Researcher: The target is the RRM domain of mitochondrial escape protein 2 from Candida glabrata: TTVIIKCQGPPLTEEEIYSLFRRYGTIIDIFPPNDTNKHFRVKYRSYRGAICAKNCVSGIEIHNTVLHLQYENV

The starting antibody Fv, numbered sequentially along each chain, is: VH: EVQLVESGGGLVQPGGSLRLSCATSGYKGSLPYPHWVRQAPGKGLEWVASIDLLFGETNYNQRFKGRFTISLDKSKRTAYLQMNSLRAEDTAVYYCASEYRYYLDYWGQGTLVTVSS VL: DIQMTQSPSSLSASVGDRVTITCRASQSVEWDGEDLLHWYQQKPGKAPKVLISYASSLQSGVPSRFSGSGSGTDFTLTISSLQPEDFATYYCQHERDGVMTFGQGTKVEIK

Here is the predicted structure of the unmutated complex.
Amino acid sequence: TTVIIKCQGPPLTEEEIYSLFRRYGTIIDIFPPNDTNKHFRVKYRSYRGAICAKNCVSGIEIHNTVLHLQYENV
Amino acid sequence: EVQLVESGGGLVQPGGSLRLSCATSGYKGSLPYPHWVRQAPGKGLEWVASIDLLFGETNYNQRFKGRFTISLDKSKRTAYLQMNSLRAEDTAVYYCASEYRYYLDYWGQGTLVTVSS
Amino acid sequence: DIQMTQSPSSLSASVGDRVTITCRASQSVEWDGEDLLHWYQQKPGKAPKVLISYASSLQSGVPSRFSGSGSGTDFTLTISSLQPEDFATYYCQHERDGVMTFGQGTKVEIK
Repeated sequence: TTVIIKCQGPPLTEEEIYSLFRRYGTIIDIFPPNDTNKHFRVKYRSYRGAICAKNCVSGIEIHNTVLHLQYENV
Repeated sequence: EVQLVESGGGLVQPGGSLRLSCATSGYKGSLPYPHWVRQAPGKGLEWVASIDLLFGETNYNQRFKGRFTISLDKSKRTAYLQMNSLRAEDTAVYYCASEYRYYLDYWGQGTLVTVSS
Repeated sequence: DIQMTQSPSSLSASVGDRVTITCRASQSVEWDGEDLLHWYQQKPGKAPKVLISYASSLQSGVPSRFSGSGSGTDFTLTISSLQPEDFATYYCQHERDGVMTFGQGTKVEIK
């Protein structure tokens, strides 16, 4: 189960993403933005981690960046 | 590549204070999630403290009960360990290490702290 | 806090031997479907390095003679055929809510 993290404002680093999202469930992998996918993606072990992350984080401003979270439909 | 370099170790008298530094650098240019781990001569690893990158939330091994303080200066990419009221049992090599995925993936070479009269 | 107890505390072995080290946690180390139990190797005068994460996942560059198994509270590190470079101290480690705990270590010495 993967959450897409859209940064409105200055992007966070991968380490900052880990530091924030590690608390909602076991992170399996973090995929940084690239030329094709402009957003961080965080893969959780379970869908409950993804749900907790979205419910707790979406819409929050951190360091002048507003975070918008979506579930990845795959 | 991520590099962690500890400094600030040395000889200090019991009851004294010392501040350790952990300078960090890396290919990605970001600050790792820092931990301090110590190892007394001939003994095992003992976790000391960590600090959260975003909120500055700290965790401590309760064994040190307010004598040690971890802090972070993001602009200098440096973590610190302030050690007060030092005792002979605090003699150890102090390692700085970074956490990713719930284990410590990068370690410095350590800095020796000797507490002795 | 979770206590991590390794067994044995030390052992002597010959090149080619099969070595088994155990780590027992006082409570389950499971979090969100994963066993957060990791194994480190430390050679004299060096910082530790991680060998195995999540009980059984071998880190990149670590020889296949190393393996990990177990779940919940009981874990095993196995070296199938000991090599001269494997004489070191091995630690298990767990993390919960930002707090890390190491086992006391197992020293593997040449016989």

Modeller: All structures here are computed rather than measured, as is every verdict on whether a change strengthens, weakens or preserves binding.

Researcher: What does heavy Y102R, in CDR-H3, do?

Modeller: The modelled interface improves, and this design becomes the baseline. Arginine keeps the hydrogen bonds to target Y18 and R22, but drops those to G25 and I27 and brings like charge near R22. That hardly explains a gain. New bonds elsewhere may: heavy Y100 reaches the backbone of target I30, and light D32 pairs with target R48.

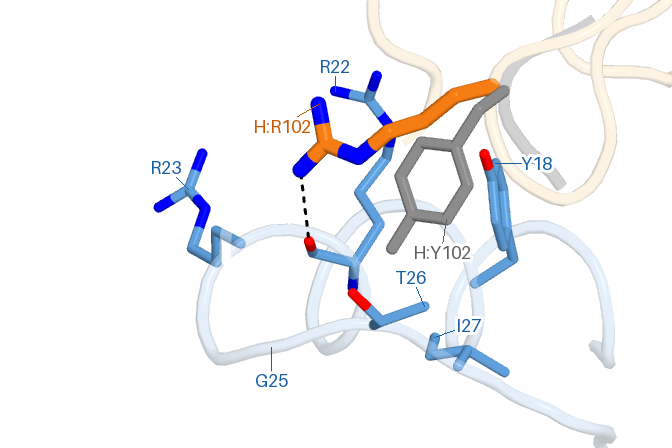
Heavy Y102R near target Y18, R22 and T26, with the old side chain gray, the new one orange and target residues blue. Here and below, any dashes link polar atoms that lie close in one sampled model; the text follows the consensus of the predictions, so the two can differ.

Researcher: And heavy Y100F, in the same loop?

Modeller: The modelled interface holds steady, so the baseline keeps tyrosine. Phenylalanine still rests against target Y18 and I30, and losing the bond to the I30 backbone appears to cost little.

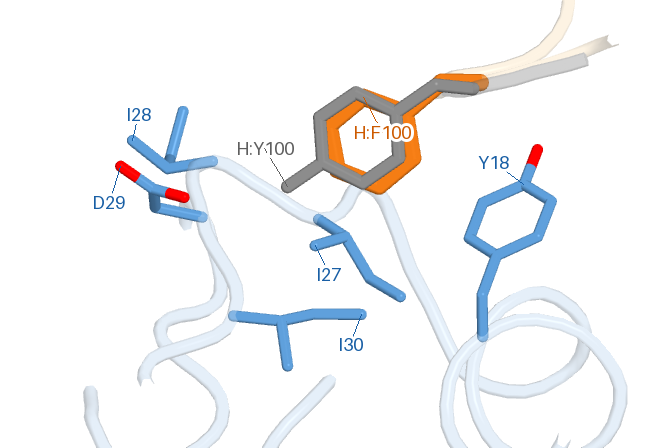
Heavy Y100F beside target Y18 and I30.

Researcher: What about heavy L31F, in CDR-H1?

Modeller: The modelled interface deteriorates, and leucine stays. It only grazes target E15, while phenylalanine finds no lasting contact. Heavy Y100 also loses hold of target I30, so the larger ring may act indirectly, by shifting the loops.

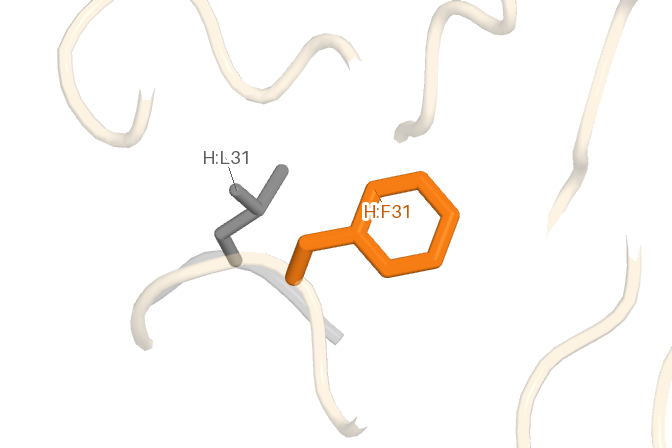
Heavy L31F, with no target residue close enough to draw.

Researcher: How does heavy L54D fare, in CDR-H2?

Modeller: The modelled interface deteriorates sharply, and the substitution is dropped. Leucine lies against target E16, L20 and I62, with its backbone bonded to H63. The aspartate design has no reliable placement on the target. Negative charge is probably unwelcome between hydrophobic side chains and a glutamate.

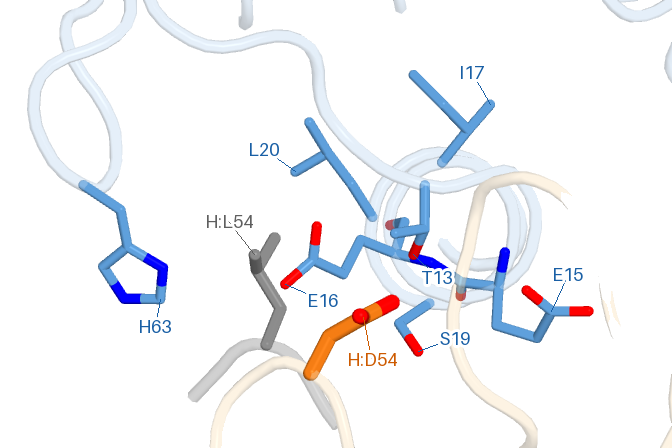
Heavy L54D laid onto the earlier design's pose, near target E16, L20 and H63.

Researcher: Take heavy Y33T/F55L, spanning CDR-H1 and CDR-H2.

Modeller: There is little change in the modelled interface, and neither is kept. Threonine gives up tyrosine's packing on target Y18, S19 and R22, while position 55 moves from L20 and R23 to I62. A new salt bridge from heavy R101 to target E14 may compensate, but the two effects cannot be separated.

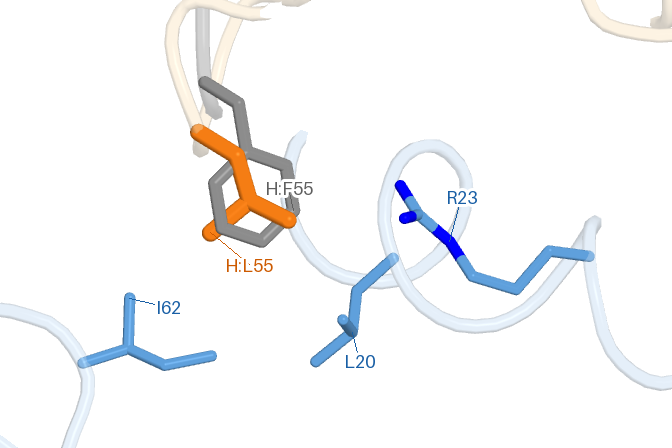
Heavy F55L with target L20, R23 and I62.

Researcher: What happens with light W31F, in CDR-L1?

Modeller: It makes the modelled interface deteriorate, so tryptophan remains. The indole covers target G25 and T26, whereas phenylalanine reaches only G25. The broader ring seems better suited to this loop, where glycine leaves the backbone exposed.

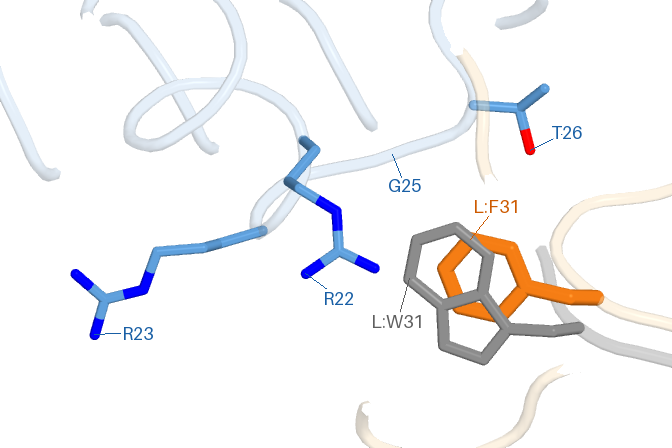
Light W31F beside target G25 and T26.

Researcher: And heavy Y100K?

Modeller: The modelled interface improves, and lysine joins the baseline. It merely brushes target Y18, giving up tyrosine's contacts with I30. Meanwhile heavy L53 settles against target E16 and S19, and heavy F55 against I62. The benefit may come from that reseating, or from positive charge on an acidic part of the target, though lysine forms no salt bridge.

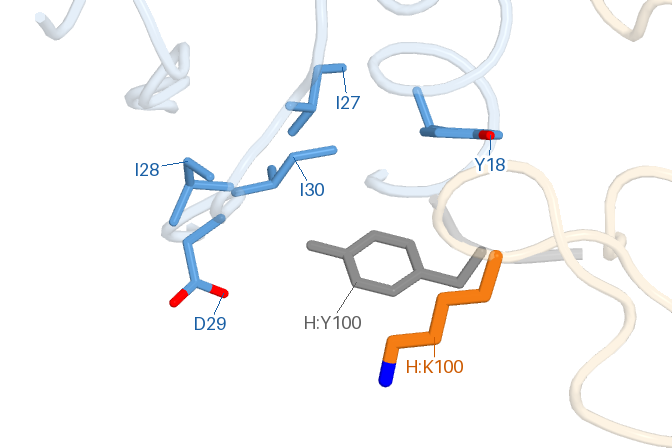
Heavy Y100K near target Y18, D29 and I30.

Researcher: What does heavy L53Y do in CDR-H2?

Modeller: The modelled interface deteriorates badly, so leucine is retained. It fits against target E15, E16 and S19, and its backbone bonds to S19. Tyrosine keeps only E15, and heavy S30 loses its bond to that residue. The ring is probably too bulky to let the loop sit close to the helix.

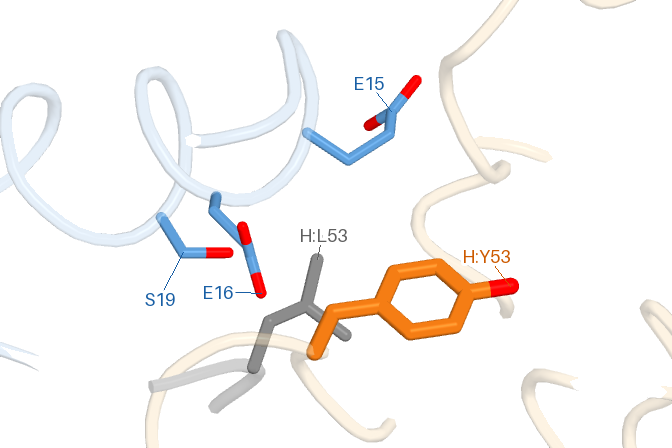
Heavy L53Y against target E15, E16 and S19.

Researcher: How about heavy K28T, in CDR-H1?

Modeller: The modelled interface is essentially unchanged, and so is the baseline. Lysine pairs with target E14 in the starting design, but by now has no lasting contact, and threonine makes none either.

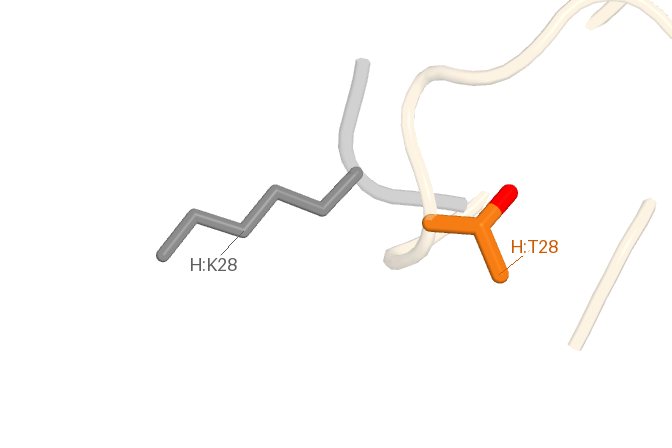
Heavy K28T, with no target residue near enough to show.

Researcher: And heavy Y33A?

Modeller: Here the modelled interface deteriorates markedly, and tyrosine stays. Alanine trades the packing on target Y18, S19 and R22 for a faint touch on E15, and heavy L53 lets go of target E16 and S19. The ring may help seat CDR-H2. Yet threonine was tolerated alongside F55L on an earlier baseline, so a ring is not always required.

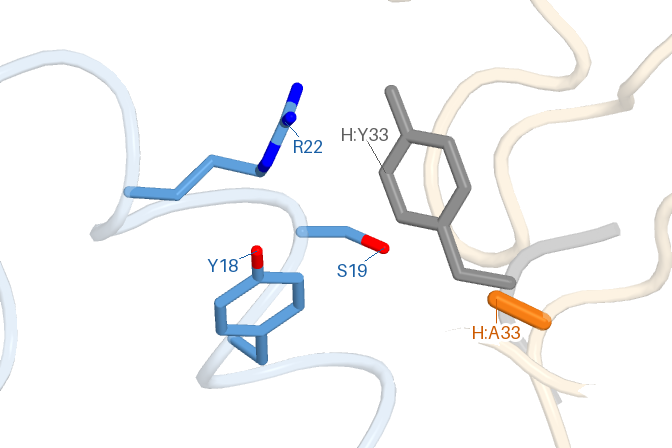
Heavy Y33A facing target Y18, S19 and R22.

Researcher: What comes of heavy L54W?

Modeller: A steep deterioration in the modelled interface, so it is not adopted. Leucine's fit against target E16, L20 and I62 gives way to no dependable binding arrangement. Tryptophan is hydrophobic too, which suggests that size limits this site as well as charge.

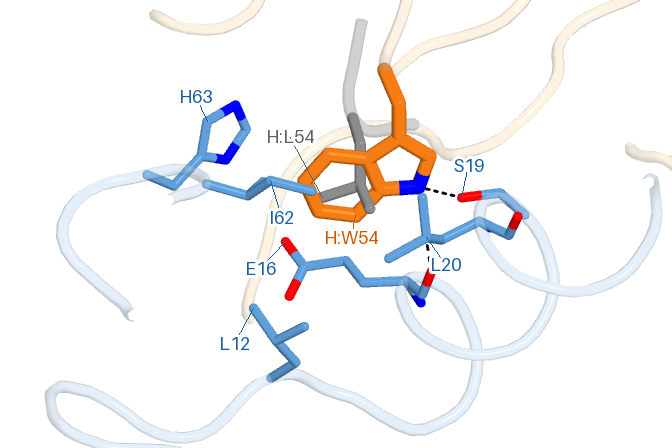
Heavy L54W near target E16, L20, I62 and H63.

Researcher: What about heavy R101L, in CDR-H3?

Modeller: The modelled interface deteriorates, leaving arginine in place. Both residues bond through their backbone to target Y18 and touch I27, but leucine misses I30. Arginine's reach probably matters, and perhaps its charge near target D29.

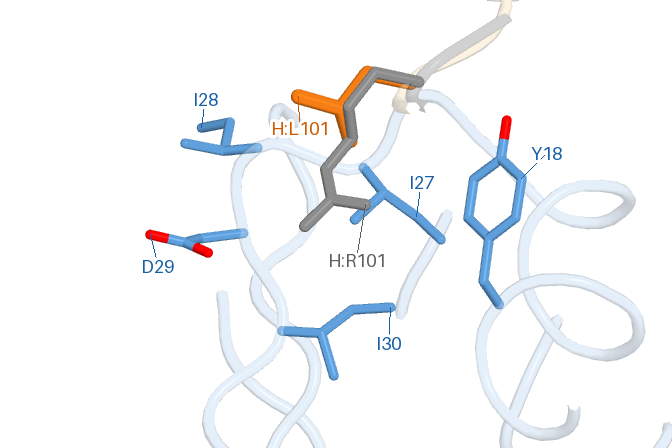
Heavy R101L with target Y18, I27, D29 and I30.

Researcher: And heavy Y27V, in CDR-H1?

Modeller: The modelled interface comes out about the same, and the baseline stands. Neither residue steadily engages the target, which likely explains the tolerance.

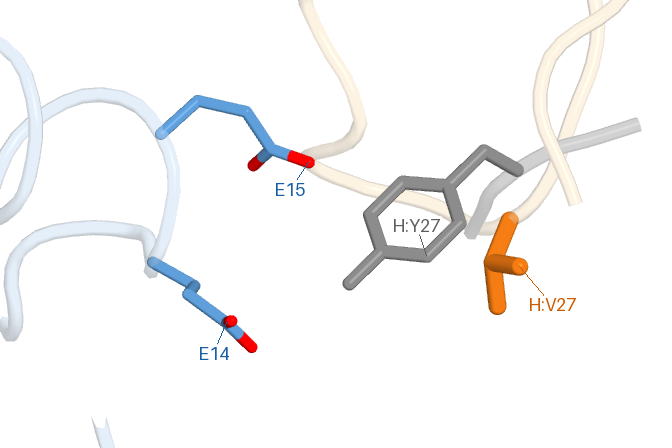
Heavy Y27V near target E14 and E15.

Researcher: How does heavy D52E behave in CDR-H2?

Modeller: It leaves the modelled interface roughly level and is not carried forward. Glutamate keeps the hydrogen bond to target S19 but loses the salt bridge to R23, and heavy F55 leaves target L20 and R23. Added packing on S19, and by heavy L54 on target L12, may offset this.

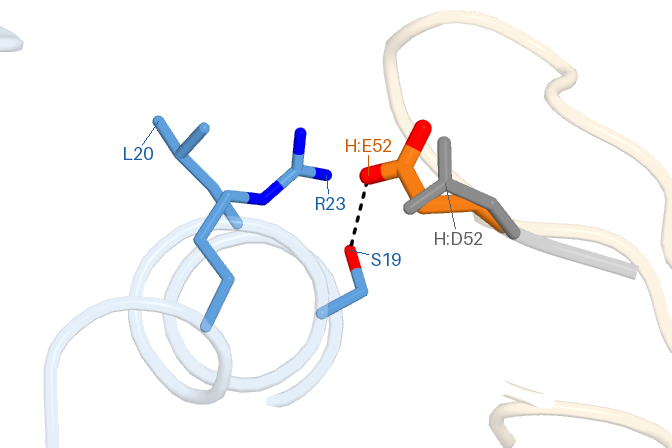
Heavy D52E beside target S19, L20 and R23.

Researcher: Consider heavy E99W/light E95Y, in the two CDR3 loops.

Modeller: The modelled interface deteriorates severely, and both glutamates stay. Each forms a salt bridge with target R22, and heavy E99 also hydrogen-bonds to target Y18. With two aromatics, no convincing complex emerges. Lost charge pairing and added bulk are both plausible causes, and neither substitution can be singled out here.

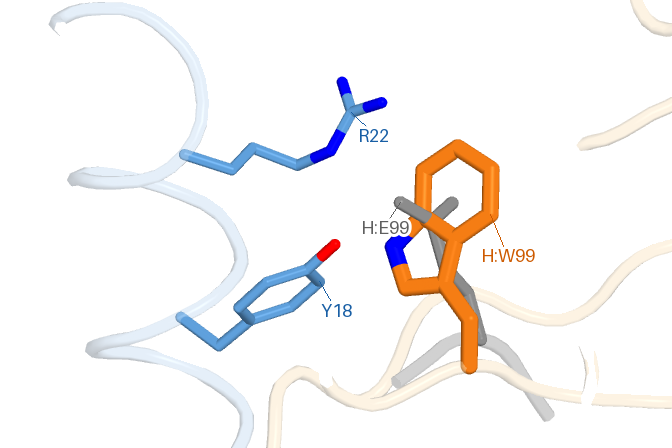
Heavy E99W laid onto the earlier design's pose, by target Y18 and R22.

Researcher: And heavy E99Y alone?

Modeller: Again the modelled interface deteriorates sharply, and the baseline is kept. The design has no trustworthy placement even with light E95 intact. A carboxylate can engage target Y18 and R22 together, and a large neutral ring apparently cannot stand in for it.

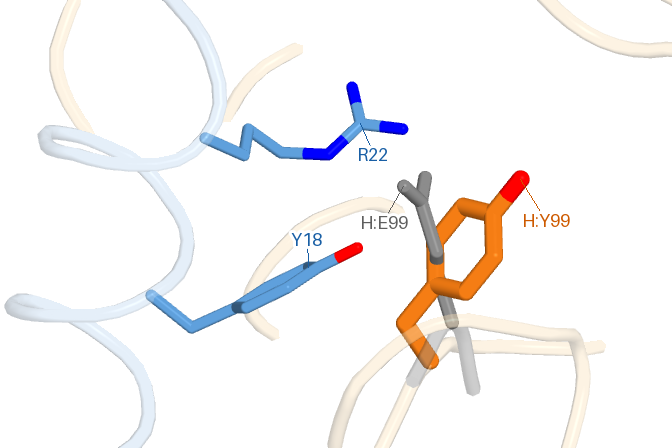
Heavy E99Y next to target Y18 and R22.

Researcher: What does heavy L54S/light G98E do?

Modeller: The modelled interface improves, and both enter the baseline. Serine gives up target E16, I62 and H63, but still touches L20 and hydrogen-bonds to R23 and, through its backbone, S19. Heavy L53 takes over the H63 bond. In CDR-L3, glutamate adds a salt bridge to target R22 where glycine had no steady contact. Either substitution, or both, could be responsible.

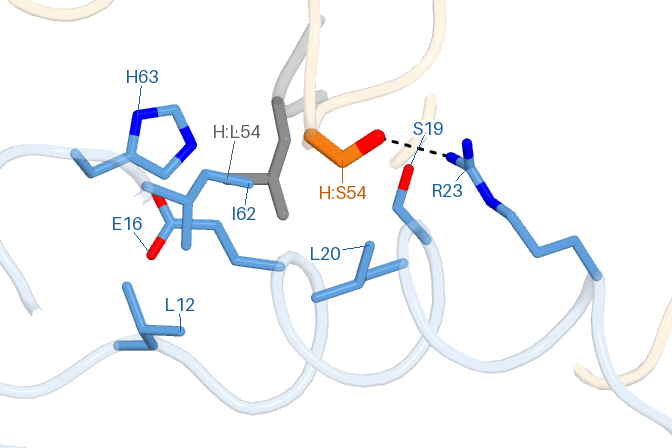
Heavy L54S among target S19, L20, R23 and H63.

Researcher: And light E34P, in CDR-L1?

Modeller: The modelled interface deteriorates drastically, so glutamate stays. It lies against target T26 and R45 and forms a salt bridge with R45, while the proline design cannot be placed with confidence. Proline removes the charge and restricts the backbone, and either might unsettle the loop.

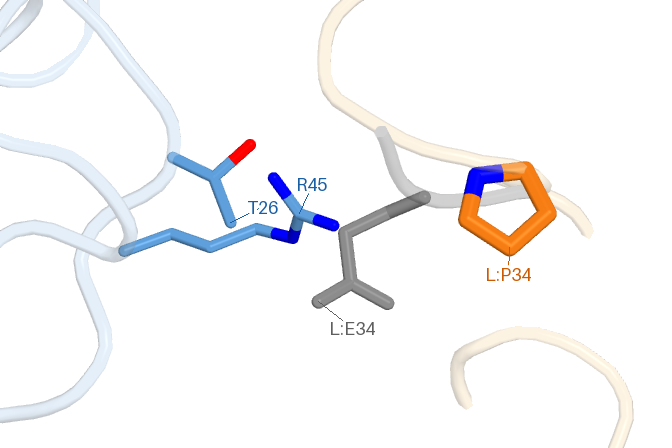
Light E34P laid onto the earlier design's pose, near target T26 and R45.

Researcher: Which design is best overall?

Modeller: The one with heavy L54S/Y100K/Y102R and light G98E. Its modelled interface improves greatly on the start, although the prediction is only moderately confident.

Its sequence is: VH: EVQLVESGGGLVQPGGSLRLSCATSGYKGSLPYPHWVRQAPGKGLEWVASIDLSFGETNYNQRFKGRFTISLDKSKRTAYLQMNSLRAEDTAVYYCASEKRRYLDYWGQGTLVTVSS VL: DIQMTQSPSSLSASVGDRVTITCRASQSVEWDGEDLLHWYQQKPGKAPKVLISYASSLQSGVPSRFSGSGSGTDFTLTISSLQPEDFATYYCQHERDEVMTFGQGTKVEIK

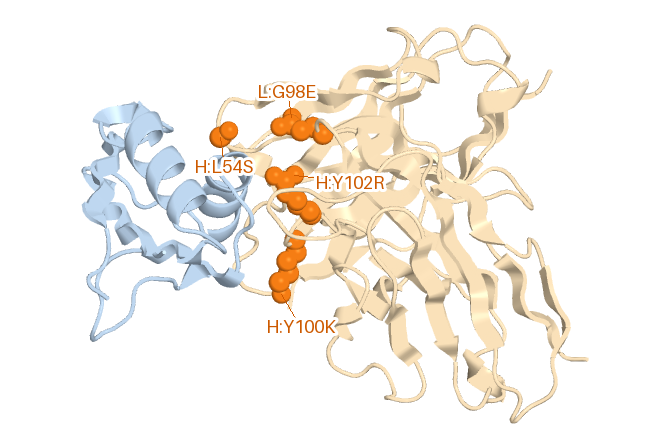
The whole final complex, target pale blue and binder pale orange, with side chains that differ from the start as orange spheres.

Researcher: What does this target want from a binder?

Modeller: The predictions favor acidic side chains facing its arginines: heavy E99 and light E95 and E98 around target R22, and light E34 at R45. Heavy D52 pairs with target R23, though that bridge seems less critical. In CDR-H3 they favor long basic residues at heavy 100 to 102, with the backbone of 101 and 102 bonded to target Y18.

For packing, they favor heavy Y33 and L53 against the helix around target S19, and light W31 over the G25 loop. Heavy 54 suits leucine, or serine when paired with light E98, while heavy 27 and 28 appear tolerant.

They disfavor aromatics at heavy 31, 53 and 99, aspartate or tryptophan at heavy 54, alanine at heavy 33, leucine at heavy 101, phenylalanine at light 31 and proline at light 34.